A binder for this site on the methylated-DNA--protein-cysteine methyltransferase of Methanocaldococcus jannaschii faces a mixed chemical problem. It has to satisfy a strand's backbone hydrogen bonds and cover greasy side chains, all while accommodating the charges around them. Every structure and outcome here, however believable, is computed rather than measured.

The target: MIIQIEEYFIGMIFKGNQLVRNTIPLRREEIFNFMDGEVVSNPEDEHLKVAEIILKLYFAEIDDKKVRELISYKLEVPEFTKKVLDIVKDIEFGKTLTYGDIAKKLNTSPRAVGMALKRNPLPLIIPCHRVVAKNSLGGYSYGLDKKKFILERERLNMVSFKFNKVY

The starting 63-residue minibinder: MKKEKDIQVLREEFERTEEDGIIIESLYAFIRKNGKLYLRTKQIETNKNGKKVVVYSTKLLSQ

The two are predicted to dock like this:
Amino acid sequence: MIIQIEEYFIGMIFKGNQLVRNTIPLRREEIFNFMDGEVVSNPEDEHLKVAEIILKLYFAEIDDKKVRELISYKLEVPEFTKKVLDIVKDIEFGKTLTYGDIAKKLNTSPRAVGMALKRNPLPLIIPCHRVVAKNSLGGYSYGLDKKKFILERERLNMVSFKFNKVY
Amino acid sequence: MKKEKDIQVLREEFERTEEDGIIIESLYAFIRKNGKLYLRTKQIETNKNGKKVVVYSTKLLSQ
Repeated sequence: MIIQIEEYFIGMIFKGNQLVRNTIPLRREEIFNFMDGEVVSNPEDEHLKVAEIILKLYFAEIDDKKVRELISYKLEVPEFTKKVLDIVKDIEFGKTLTYGDIAKKLNTSPRAVGMALKRNPLPLIIPCHRVVAKNSLGGYSYGLDKKKFILERERLNMVSFKFNKVY
Repeated sequence: MKKEKDIQVLREEFERTEEDGIIIESLYAFIRKNGKLYLRTKQIETNKNGKKVVVYSTKLLSQ
């Protein structure tokens, strides 16, 4: 399903009441690149709330650890990808790791880590944007402009008292 | 169904518009839920390549 909040379009796929895939908030023209096809049912209040939470994550107005406690989701990925994403969940708000840092923890290559991160079905909820290269932003499925925006917002908001009040 | 039991549809309107080469076919539903008035929108959006997506929004109109 795609939910519009103001100028933002948020794609989500649910299995029952569990979120299994989402996009970051996108512009109208961009959503066609990440979402496909028809939604067979109207959104319920819970779907609208999840879309609002994803929008708050994008603007760094809520902590991803708290979001993972609030929403029902299911991570359906290959085992190696799950191991990578489990490390990513532990990267604190406003902090980063490198592909190399994760690769060392898993006894693998930075390239394999990058490929696994491209498979993240739950961007923002699982903060793959916090993984960067040693001397660059690295890659991002939604483009580096969006990665830069999210990281800059997190850095500005990491000490905000309002961050804790969004609960 | 939970969403149908508690919702009264008062009026529906259809509109076809175009924005930056994207055709937007909108169904507006004026609904009453828990004594509040909402505008619920379902949009079928078709891009220049003929690809379609369905977009939803909900706006509180009055309490």

In the starting model, binder Y56, on the fourth strand, pairs backbone to backbone with target I2 and Q4. Binder I22, N47, K51 and V53 gather around target F32, while binder E19 and E45 form salt bridges with target R28.

Does the I22M+N47M+Y56L candidate lose affinity for the target? Yes, the predicted loss is large. Binder I22 and N47 originally touch target F32, and the Y56 ring lies against target V39, N42 and P43. Flexible methionines and a smaller leucine may fit these surfaces poorly, but the candidate has no reliable pose, and no single mutation can be blamed.

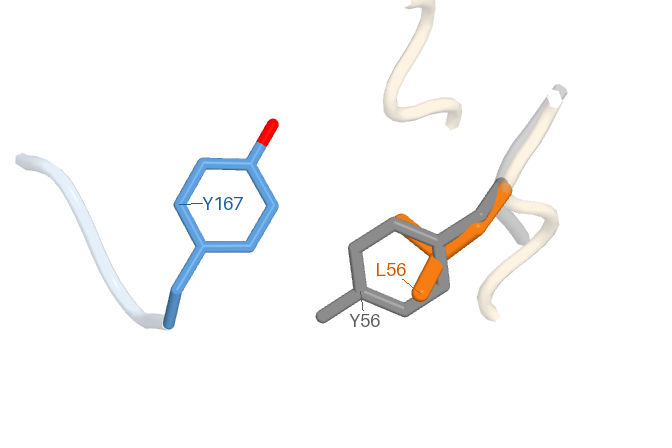
Y56L near target Y167, with the old binder overlaid on the new pose, the old side chain gray, the new one orange and the target residue blue. The close-ups each come from a single predicted structure, whose polar contacts are dashed; only those that persist from model to model count as bonds in the text.

Any binding penalty from K52I? Yes, a heavy predicted one. Binder K52, on the fourth strand, only grazes target G37, yet with isoleucine there the binder cannot be placed with confidence. So faint a contact does not explain the result.

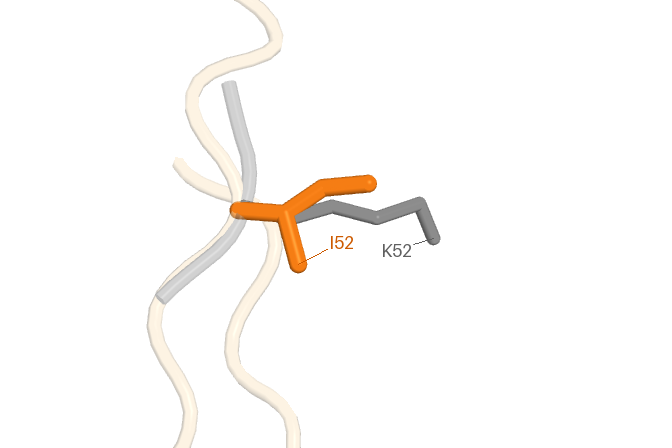
K52I, with the old binder overlaid on the new pose and no target residue close enough to draw.

What does Y56H do to affinity? It sharply reduces it, in the prediction, and leaves no trustworthy pose. Histidine is smaller and more polar than tyrosine, so the starting binder may depend on the larger ring's contact with the target's V39 to P43 loop.

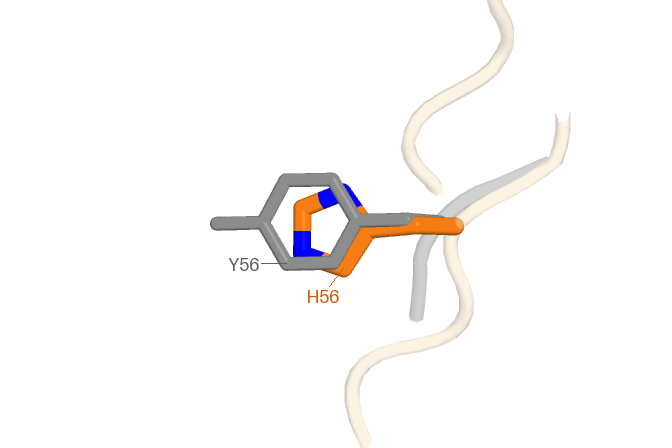
Y56H, with the old binder superimposed on the new pose and no target residue in range.

How is binding affected by I24T+N47M+Y56N? Very negatively, as modelled. These mutations remove the binder's tyrosine ring, alter its N47 contact with target F32 and shorten its I24, which brushes target R28. The pose is uncertain and their effects cannot be separated. The starting design remains the incumbent.

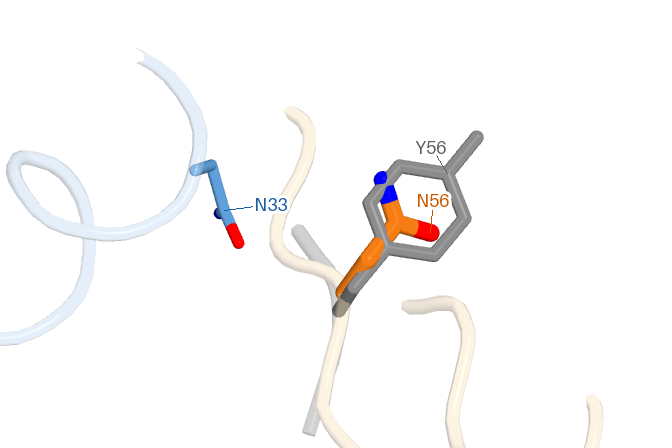
Y56N near target N33, with the old binder overlaid on the new pose.

Does the K33I candidate lose affinity? No, predicted affinity is roughly preserved, and the incumbent stays. The binder's second strand gives up its salt bridge to target D45, but binder K5 takes up that partner, which may compensate.

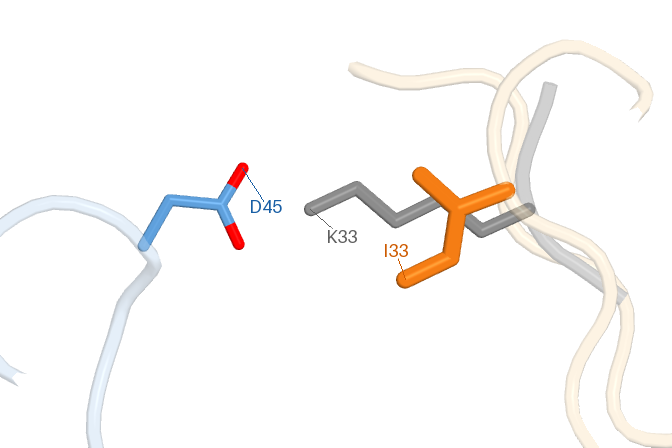
K33I with target D45.

Any penalty from V53I? None; it is a slight predicted bonus, making this the new incumbent. This fourth-strand residue still rests against target I2 and F32, and its extra carbon plausibly fills that greasy space better. Elsewhere, binder K51 gains a salt bridge to target D36, and binder K52 and Y56 hydrogen-bond to the backbone of target G37 and V40, respectively.

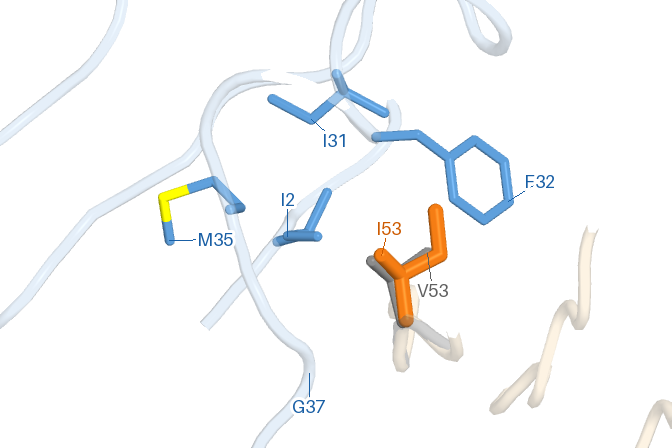
V53I with target I2, I31, F32, M35 and G37.

What does E45Q do to affinity? It raises predicted affinity a little and is carried forward. On the binder's third strand, glutamate's packing and salt bridge with target R28 give way to a neutral hydrogen bond. The recently gained links to target D36 and G37 also disappear, so the contacts offer no clear reason for the improvement.

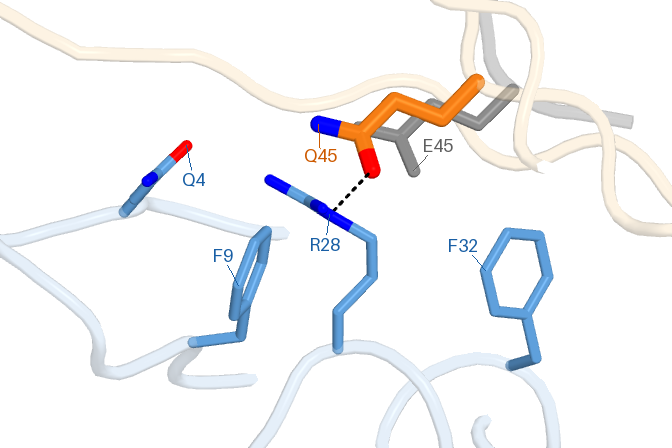
E45Q with target Q4, F9, R28 and F32.

How is binding affected by K42R+Y56H+T58Q? Positively, by the prediction, and the candidate becomes the incumbent. Binder R42 just reaches target V40 and N42, where lysine had no lasting contact, and Q58 leans on target L48 as threonine did. Binder H56 keeps the strand pairing and the contact with target P43, but drops tyrosine's contacts with target V40 and N42.

Y56H alone fares badly in the starting design, so its surroundings appear to matter. Either its companions or the earlier mutations could be accommodating it.

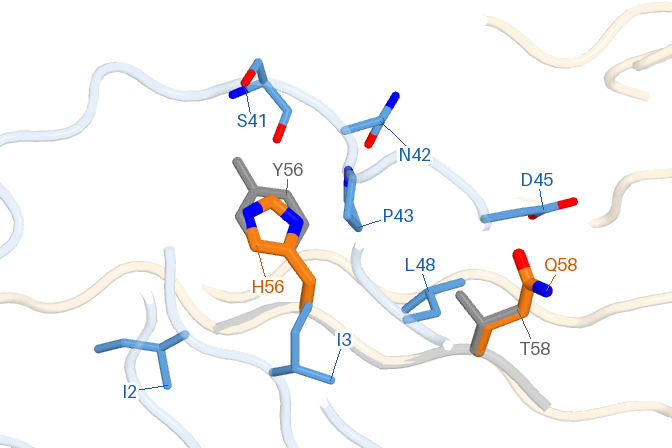
Y56H+T58Q with target I2, I3, S41, N42, P43, D45 and L48.

Does the K2H candidate lose affinity? No, computed affinity is about level, so the incumbent holds. This binder loop position goes from no stable contact to skimming target E44, which binder M1 now also touches. Such peripheral contacts seem to add little.

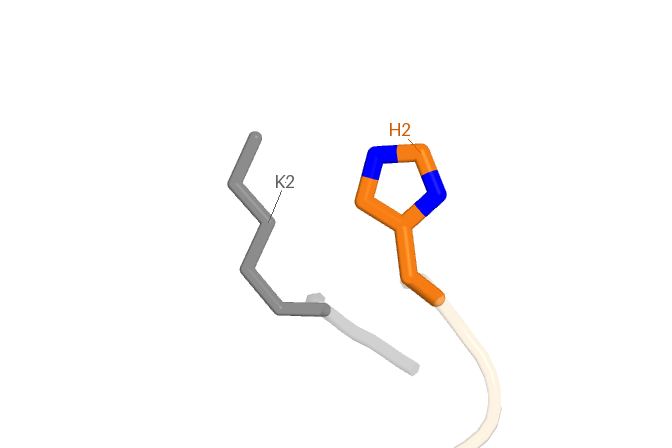
K2H, with the old binder laid over the new pose and no target residue near enough to show.

Any binding penalty from S62A? None is predicted, and no bonus either, so it is not kept. Neither serine nor alanine consistently meets the target from this end of the binder's fourth strand.

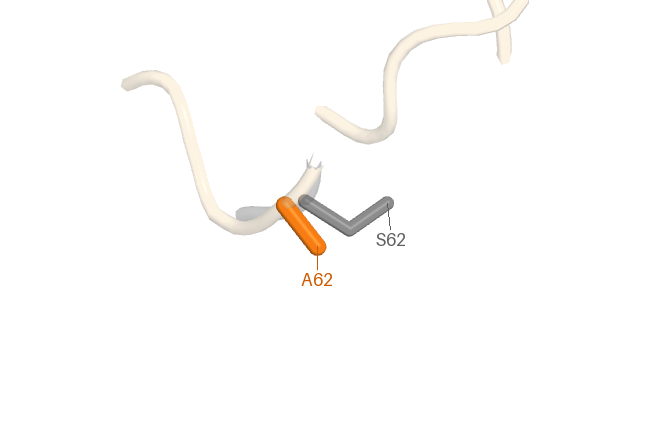
S62A, with no target residue within drawing distance.

What does Q58W do to affinity? It reduces it, as modelled. Tryptophan touches target L48 just as glutamine does, but binder K51 loses its packing and hydrogen bond with target F32. The bulky ring may shift the binder at a cost that new contacts elsewhere fail to repay.

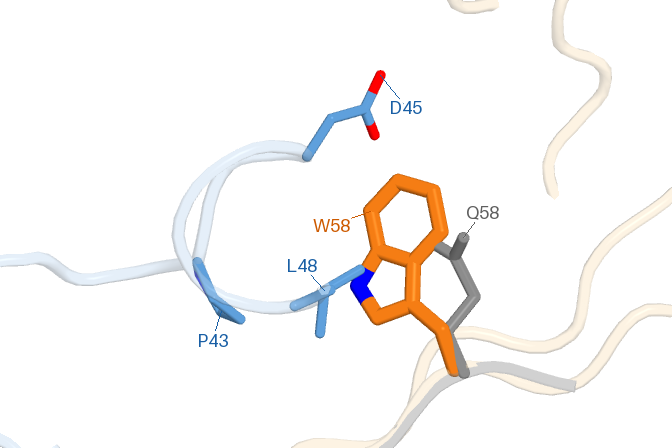
Q58W with target P43, D45 and L48.

How is binding affected by E4D+R42K+H56E? Negatively, by a wide predicted margin. Binder E4 has no regular partner, whereas D4 sits near the like charges of target E44 and D45. Binder K42 and E56 gain hydrogen bonds to target N42 and S41, respectively, but binder I22 and K51 let go of target F32. Repulsion from this acidic region and poorer cover for F32 are both plausible causes.

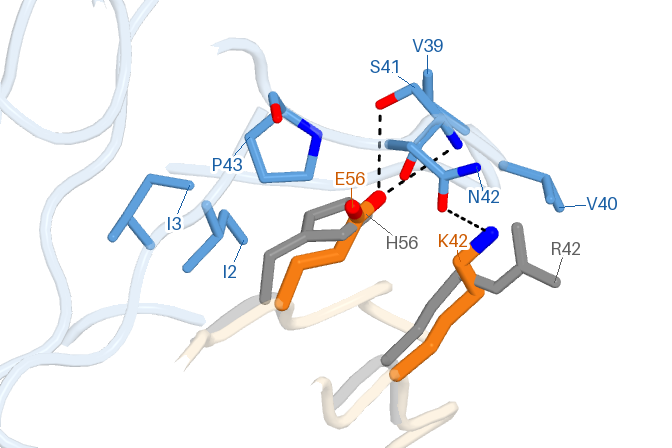
H56E+R42K with target I2, I3 and V39 through P43.

Does the R42K+H56Y+Q58I candidate lose affinity? Yes, it is expected to, and the incumbent stands. Binder K42 grazes the same residues as arginine, I58 still meets target L48, and Y56 engages the target's V40 to P43 stretch more extensively than histidine. The contacts do not account for the decline, a reminder that a busier interface need not be a better one.

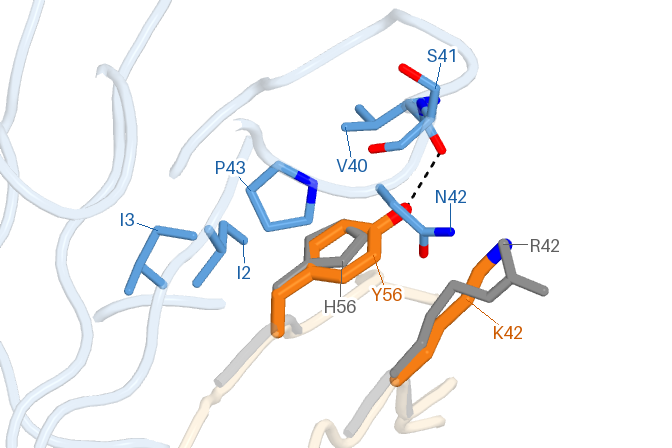
H56Y+R42K with target I2, I3 and V40 through P43.

Any penalty from Q45L? None; it brings a small predicted bonus and is kept. The binder trades glutamine's hydrogen bond to target R28 for leucine packing against both R28 and F32. Arginine has a hydrocarbon stem, which probably joins the phenyl ring in forming a surface suited to leucine. Binder K51 also regains its salt bridge to target D36 and bonds to the backbone of target M35.

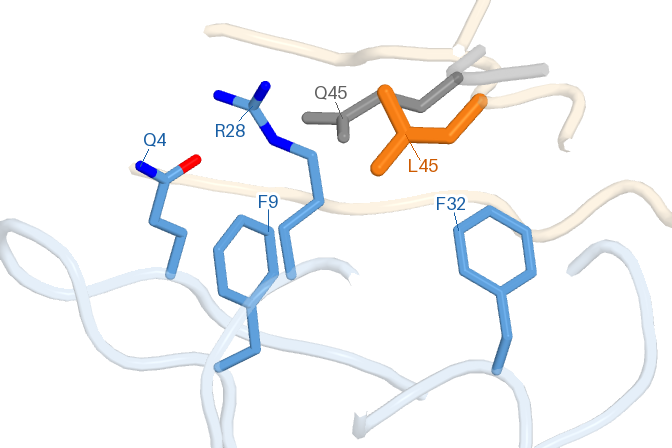
Q45L with target Q4, F9, R28 and F32.

That candidate is the overall best, carrying K42R+E45L+V53I+Y56H+T58Q relative to the start. It is predicted to be far better than the starting design, though its modelled interface is only moderately certain.

Its sequence: MKKEKDIQVLREEFERTEEDGIIIESLYAFIRKNGKLYLRTRQILTNKNGKKIVVHSQKLLSQ

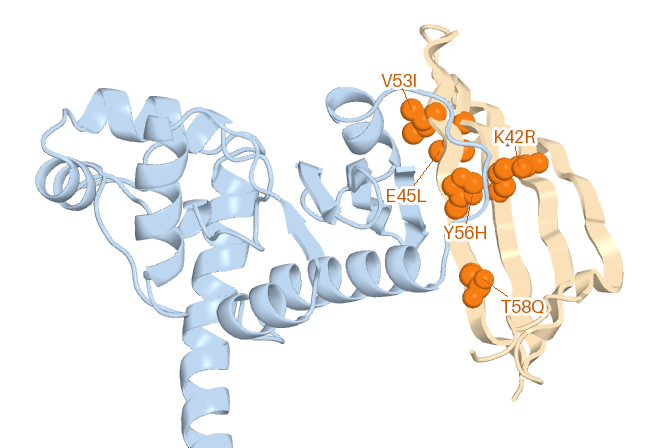
The final complex, with the target pale blue, the binder pale orange and the side chains that differ from the start as orange spheres.

The predictions favor a binder whose fourth strand pairs with target I2 and Q4 through position 56, with binder V55 covering target I2, Q4 and F9. Around target F32 they favor medium-sized hydrophobic side chains: the binder's original I22, plus isoleucine at 53 and leucine at 45, each a small gain. Complementary charges line the edges, with binder E19, K33 and K51 meeting target R28, D45 and D36, respectively, although K33 appears replaceable.

Binder position 56 does best with a ring, either tyrosine in the starting context or histidine alongside R42 and Q58 in the later one. The predictions argue against tryptophan at binder position 58, isoleucine at 52 and, less conclusively, added negative charge near the target's acidic residues or changes that uncover target F32.